Student: The target is the bacterial protein Bacteriocin-protection, YdeI or OmpD-Associated.

Target sequence: MSKKVTFDAVIIQHGNMNAGYVKFPYDVQELYGVKGQVKVKALIDGKVTYRGSLAKMATPFHVLGITQAIRKELGKELGDTIHIVLEQDKEPREVILPQEVIALFSKHPKAKAFFDKLSYTDRKEYIVWITSAKREETKQNRLNLLIEKLENGRKLNDK

Starting nanobody, numbered sequentially: EVQLVESGGGLVQAGGSLRLSCAASGSISGLFAMGWYRQAPGKQRVVVASILGGGTIYYSNSVKGRFTISRDNAKNTVYLQMNSLKPEDTAVYYCWLLDLEFRQYWGQGTQVTVSS

Predicted complex (target, then binder):
Amino acid sequence: MSKKVTFDAVIIQHGNMNAGYVKFPYDVQELYGVKGQVKVKALIDGKVTYRGSLAKMATPFHVLGITQAIRKELGKELGDTIHIVLEQDKEPREVILPQEVIALFSKHPKAKAFFDKLSYTDRKEYIVWITSAKREETKQNRLNLLIEKLENGRKLNDK
Amino acid sequence: EVQLVESGGGLVQAGGSLRLSCAASGSISGLFAMGWYRQAPGKQRVVVASILGGGTIYYSNSVKGRFTISRDNAKNTVYLQMNSLKPEDTAVYYCWLLDLEFRQYWGQGTQVTVSS
């Protein structure tokens, strides 16, 4: 269970650029047990959800980027104060497999073994690629390529 | 689509020096920060030094006075001069870039080993 924190923060302009961040006011190592960057989810001003990372730049504090897209959605500008409810993003790293893929993997254990070793992101890319096919012919072609790529130890976007 | 390639790692005796380089390539829309992280065996990856787009430089307390970060903007390259190396500096050193959209990019890492 990740610890949830609530705080107000000013959106700090990065130099003279159209880029903003807030200082995270808690010690991340004490709070989450992590020295480096931490994946988080946040609810800002009670209405905008944001998934990102707390980053540390050799400063005594972590920062959370408040991008132009997020500022636009909030109706806020650099220099404005925002209200943040934030917790560590520990969402399970499982990818739901379509039945067709499950069936193929039962017949191709080498491909399954390599797939299981891939990162969550690489597994998700493959599955989204399969499920995004609008025509059945395209889907079948991608299922065949899936097995070929995996048996050759390749990620979807490998060259 | 930014790629980072580190070089300059190796084996060195305690008290010695190494200079790491990191070349950034690809489409860099804007720079929030570049820098170096390191990961010792069995430990979490931690920040070592950073240089912001405006030139401000930060160091972790463990390397202040011994390491110097610099940047060659013409070559999109950041350097880490490591002096007075200690065995506890042994780690894989990763180049890191944070763009203006807060997207993070990592290099493959370069091994630095400091023997006593």

All structures and binding effects here are computed predictions, not measurements.

True or false: changing CDR2 with L52Y, G54D and Y58Q would outperform the starting design in binding.

Tutor: True, by a wide predicted margin, making this the running best. The start has no reliable placement. Now Y52 rests against target H14 and M57, D54 against target M17, and Q58 against target A58 and T59, all loop residues. The changes arrive together, so none earns individual credit.

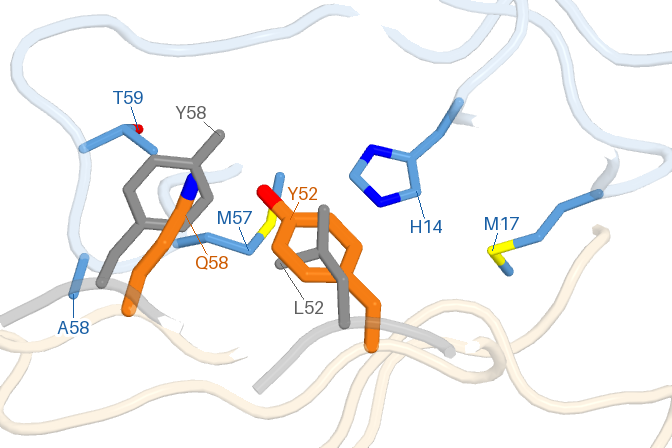
Y58Q and L52Y near target H14, M17, M57, A58 and T59, with old side chains gray, new ones orange and target residues blue. The close-ups each come from a single predicted structure, whose polar contacts are dashed; only those that persist from model to model count as bonds in the text.

Student: Rate D54E with L100G, in CDR3, as a modification to binding.

Tutor: Very harmful, by prediction. D54 lies against target M17, and L100 grazes target M17, N18 and A19. With the acid lengthened and the leucine side chain removed, the binder no longer docks convincingly. Either change could be responsible.

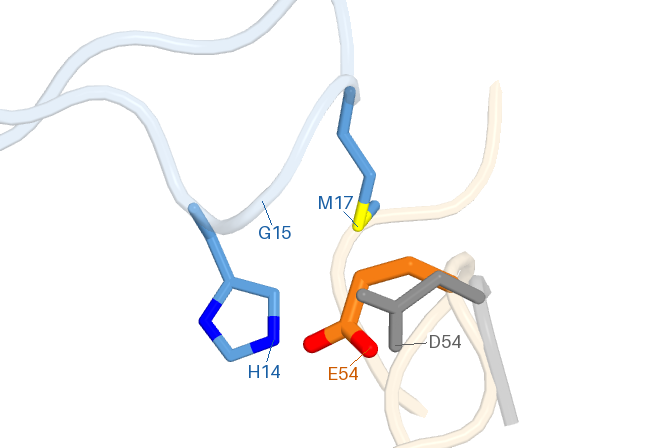
D54E overlaid on the earlier pose, near target H14, G15 and M17.

Student: In the model, does L31N in CDR1 tighten or loosen the complex?

Tutor: It loosens the modelled complex greatly, leaving no dependable pose. L31 only brushes target M17, so contacts hardly explain this. Perhaps leucine helps shape CDR1 in a way polar asparagine cannot.

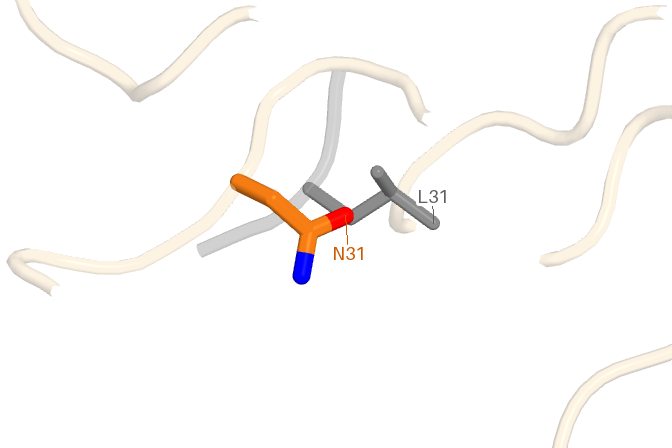
L31N, with no target residue close enough to draw.

Student: Do D54T, L100V and Q104L together tend to improve or spoil binding?

Tutor: They spoil predicted binding badly, and the placement becomes uncertain. Q104 in CDR3 lies against target Q37 and hydrogen-bonds to it, which leucine's side chain cannot do. That may matter, but both other changes also alter residues beside target M17.

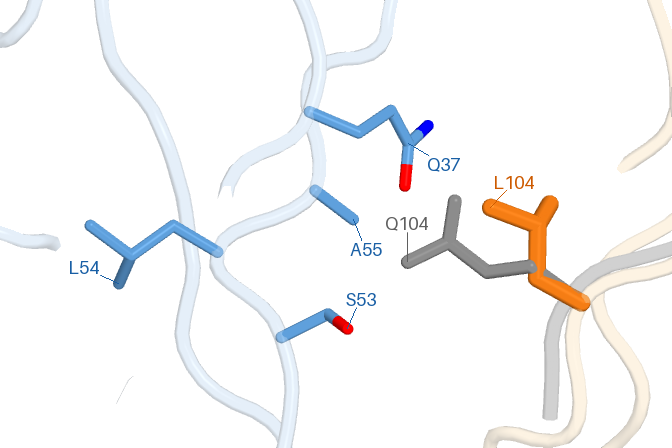
Q104L overlaid on the earlier pose, near target Q37, S53, L54 and A55.

Student: True or false: L31W with D54Y would outperform the running best.

Tutor: False, it is predicted to underperform severely, with no settled pose. Both original residues touch target M17, L31 only lightly. Large aromatic rings might crowd that loop, though their effects cannot be separated.

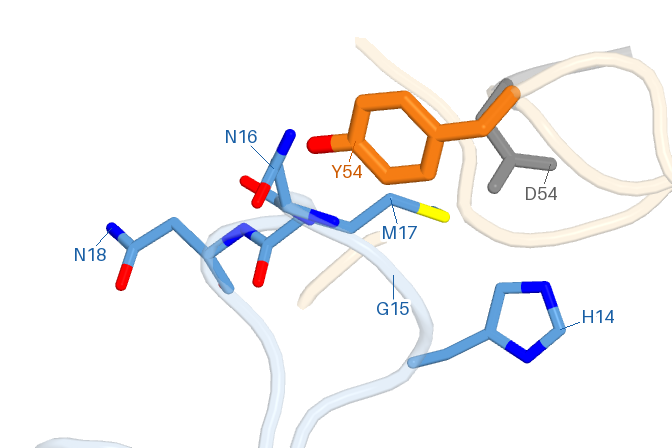
D54Y overlaid on the earlier pose, near target H14 through N18.

Student: How would you rate E101R in CDR3?

Tutor: Most likely neutral for predicted binding, so it is not kept. Glutamate and arginine both just skim target T67. Since reversing the charge makes little difference, this position probably lies at the interface's edge.

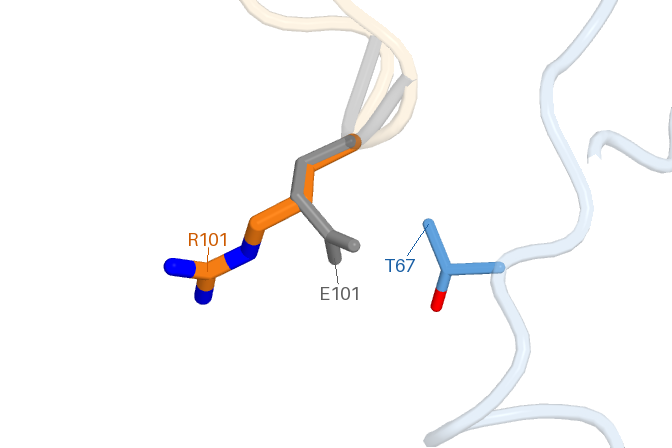
E101R near target T67, with the old binder overlaid on the new pose.

Student: Does Y52F tighten or loosen the modelled complex?

Tutor: It loosens it in the model. Phenylalanine still meets target H14 and M57, but binder S50 loses its hydrogen bond to the backbone of target A58. The tyrosine hydroxyl may help position CDR2 indirectly.

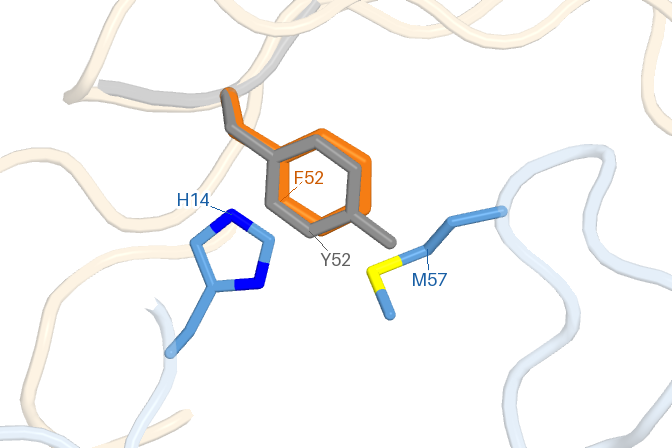
Y52F near target H14 and M57, with the old binder overlaid on the new pose.

Student: Would L31V with F32I improve or spoil binding?

Tutor: They are expected to spoil it greatly, and no clear pose remains. While L31 just reaches target M17, F32 nestles among target H14, M17, A19, Y21 and M57. Isoleucine may not replace that broad ring, although position 31 has already proved sensitive alone.

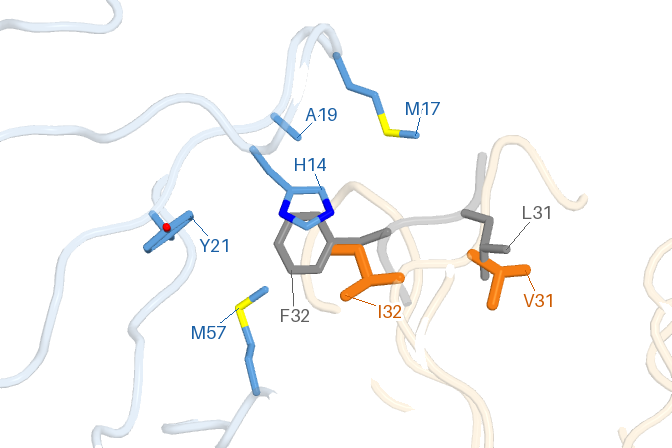
F32I and L31V near target H14, M17, A19, Y21 and M57.

Student: True or false: D54G with Q58V would beat the running best.

Tutor: False, it falls far behind in the prediction and lacks a trustworthy placement. Returning to glycine removes the side chain beside target M17, while valine shortens the one against target A58 and T59. Either could weaken the hold of CDR2.

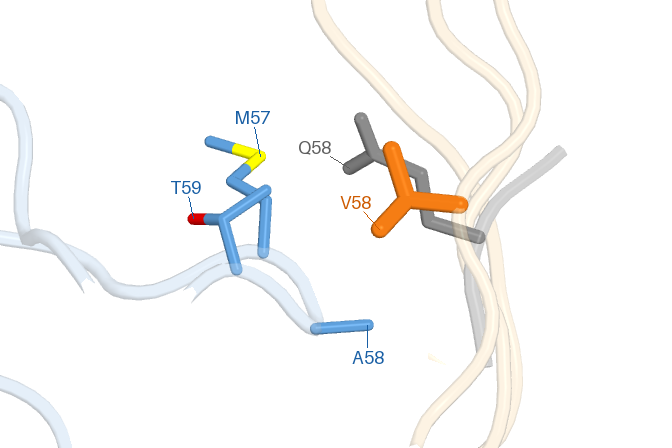
Q58V near target M57, A58 and T59.

Student: Rate I57T in CDR2 with L98V in CDR3.

Tutor: Beneficial, by prediction, and both enter the running best. Binder position 57 has no lasting target contact either way, and V98 gives up leucine's slight touch on target A55 and M57. Elsewhere, F32 leaves target M17, but W96 gains contact with target K56, and Q104 hydrogen-bonds to the backbone of target L54. The smaller residues may let their neighbours settle better.

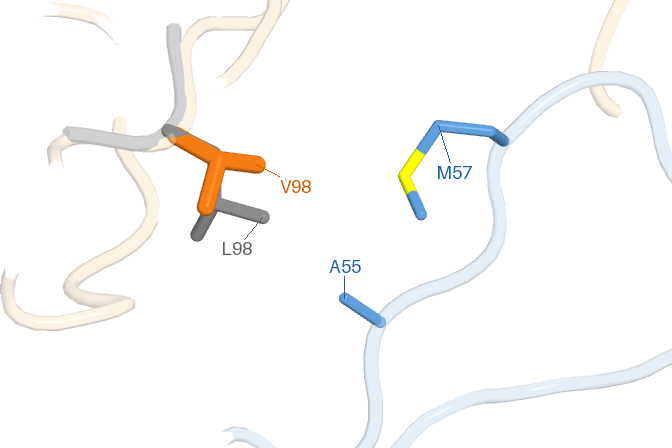
L98V near target A55 and M57.

Student: In the model, do S50I and F102N tighten or loosen the complex?

Tutor: They loosen it sharply, leaving the modelled docking unresolved. S50 in CDR2 touches target M57 and hydrogen-bonds to the backbone of target A58. F102 in CDR3 covers target strand residues G20, Y21 and G65. Losing either the small hydroxyl side chain or the ring could be costly.

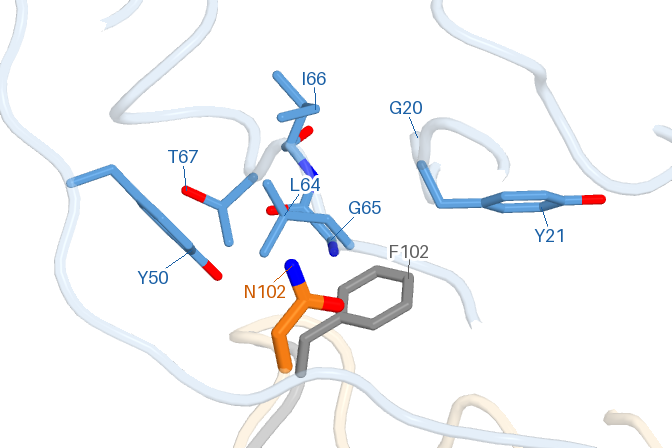
F102N overlaid on the earlier pose, near target G20, Y21, G65 and T67.

Student: Do F32L, T56F and Q58E tend to improve or spoil binding?

Tutor: They spoil it heavily in the prediction, with no credible pose. F32 loses the ring that meets target A19, Y21 and M57. T56 in CDR2 loses the hydroxyl available for its hydrogen bond to target H14, and Q58 turns acidic beside target A58. The blame cannot be divided.

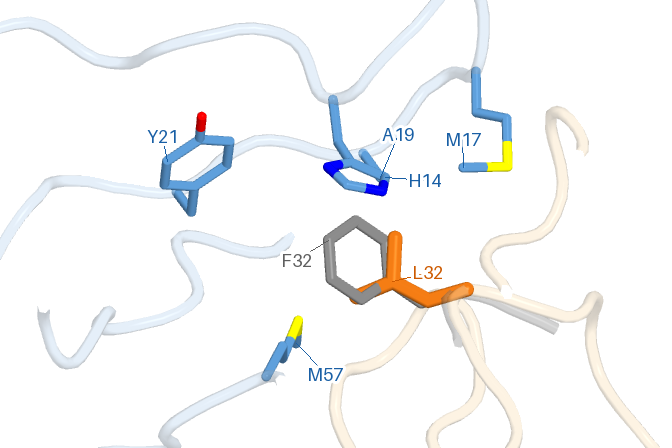
F32L near target H14, M17, A19, Y21 and M57.

Student: True or false: Y52D with F102M would outperform the running best.

Tutor: False, it is predicted to do far worse and finds no firm placement. Aromatic rings disappear both beside target H14 and M57 and over target G20, Y21 and G65. Aspartate is short and charged, and methionine, though hydrophobic, lacks a flat face. Either mismatch might suffice.

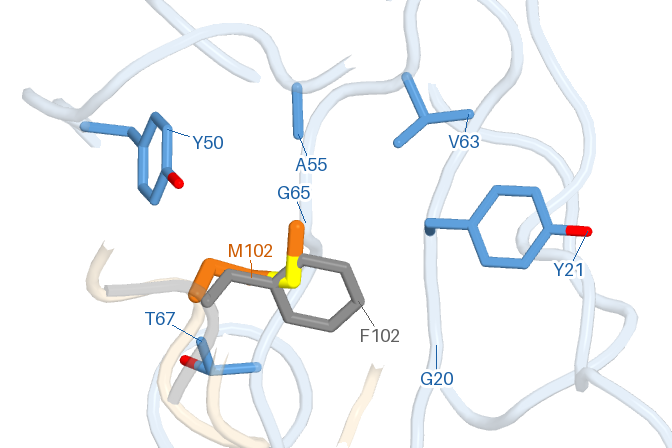
F102M overlaid on the earlier pose, near target G20, Y21 and G65.

Student: Rate L100V with F102I.

Tutor: Strongly harmful, the model suggests, and the pose becomes unreliable. L100 lightly touches target M17, N18, A19 and T67. Target G20 and G65 have no side chains, so they plausibly suit the flat F102 better than branched isoleucine. Still, F102 is never changed alone.

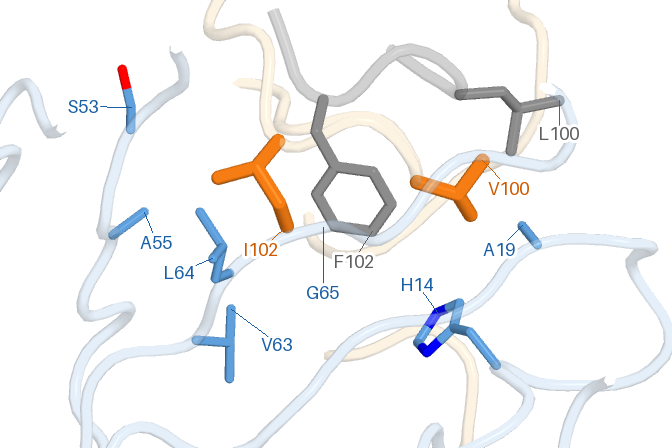
F102I and L100V near target A19, A55 and G65.

Student: Does L100W tighten or loosen the modelled complex?

Tutor: It loosens it greatly in the model, even though tryptophan presses more fully on target M17, N18 and A19. Binder F32 regains target M17, but D54 loses it. V47 shifts from target M57 to K56, and S50 moves its hydrogen bond from the backbone of target A58 to that of M57. The bulky ring seems to push the interface into a poorer fit.

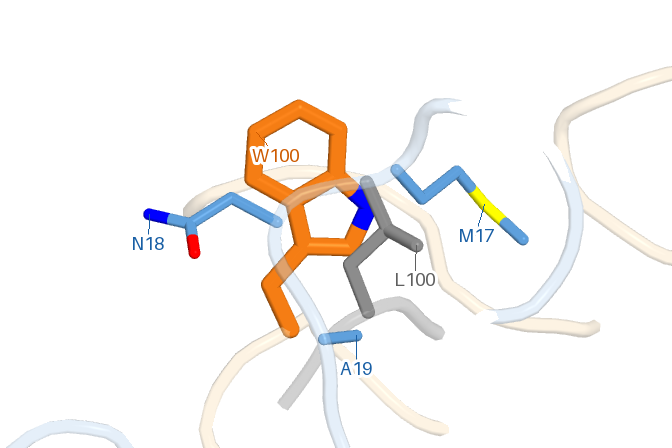
L100W near target M17, N18 and A19.

Student: Would Y52D, G53K and D54F improve or spoil binding?

Tutor: They are predicted to spoil it severely, with no convincing docking. The ring against target H14 and M57 goes, while G53 and D54, both beside target M17, become much bulkier. Lost packing, crowding or an altered CDR2 turn could each contribute.

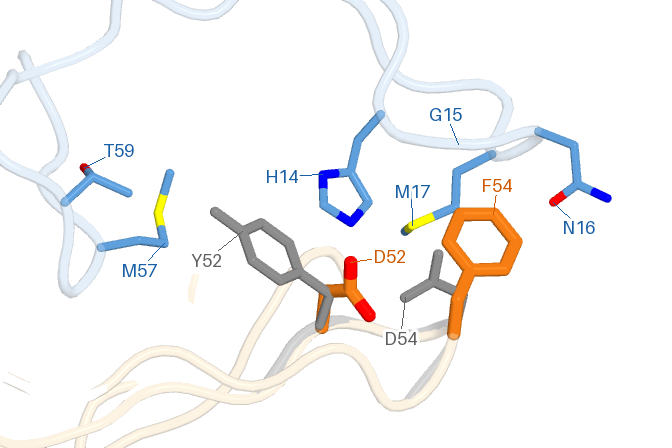
Y52D and D54F overlaid on the earlier pose, near target H14, M17 and M57.

Student: True or false: T56P would outperform the running best.

Tutor: True, it is predicted to, and it becomes the running best. Threonine's hydrogen bond to target H14 disappears, and proline makes no persistent target contact, so these contacts don't explain the gain. Proline restricts the backbone and may hold CDR2 in a favorable shape.

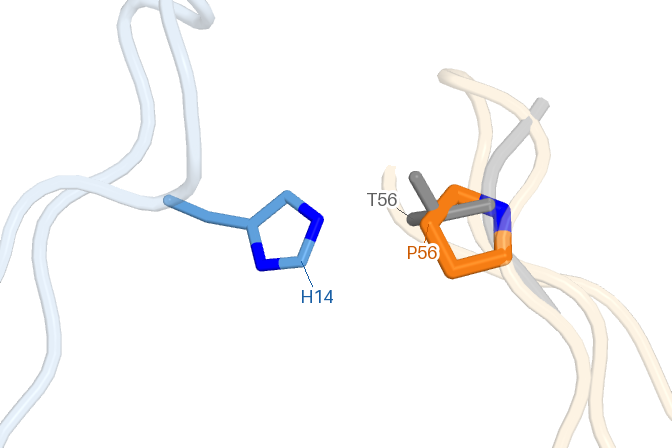
T56P near target H14.

Student: Rate F32L, G53D and D54G together.

Tutor: Very harmful to predicted binding, with no reliable pose. In the running best, F32 meets target H14, A19, Y21 and M57, while D54 touches target M17 and hydrogen-bonds to target H14. Both side chains are replaced. G53 has no regular target contact, but aspartate there might strain the turn.

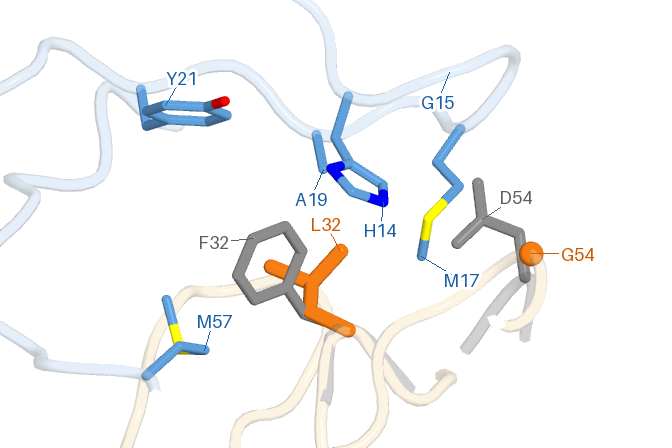
F32L and D54G overlaid on the earlier pose, near target H14, M17, Y21 and M57.

Student: Which design is best overall?

Tutor: The one carrying L52Y, G54D, T56P, I57T, Y58Q and L98V. It has a confidently modelled interface and is predicted to bind far better than the start.

Final sequence: EVQLVESGGGLVQAGGSLRLSCAASGSISGLFAMGWYRQAPGKQRVVVASIYGDGPTQYSNSVKGRFTISRDNAKNTVYLQMNSLKPEDTAVYYCWLVDLEFRQYWGQGTQVTVSS

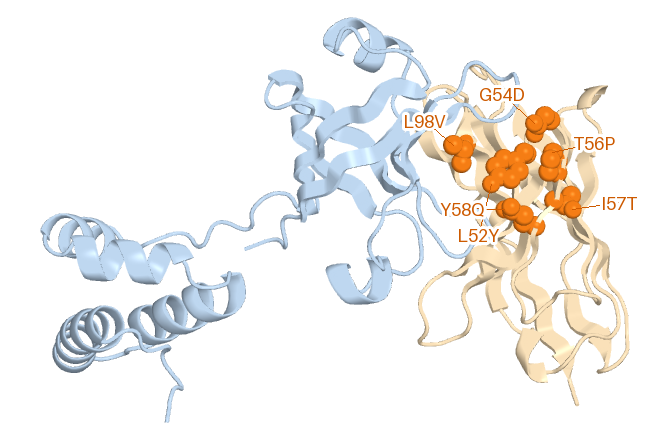
The whole final complex, with the target pale blue, the binder pale orange and side chains differing from the start as orange spheres.

Student: What does this target want from a binder?

Tutor: The predictions favor aromatic and hydrophobic cover around target M57, supplied by binder F32, A33, V47, Y52 and W96, plus the ring of F102 over target G20, Y21 and G65. Tyrosine beats phenylalanine at binder position 52, while the case for F32 and F102 rests on contacts and combined changes.

They also favor well-placed polar groups: binder S50 bonding to the backbone of target A58, D54 to target H14, and Q104 to the backbone of target L54, with Q58 resting on target A58. The framework contributes untested hydrogen bonds, from Y37 to the backbone of target K56, Q44 to that of target G33 and K35, and W106 to target Q37.

Away from close contact, the predictions favor P56, the T57 and V98 pair, and keeping leucine at 31 and 100, while 101 accepts either charge. They argue against removing the aromatic rings, placing asparagine at 31, or adding tryptophan at 100 merely to gain contact.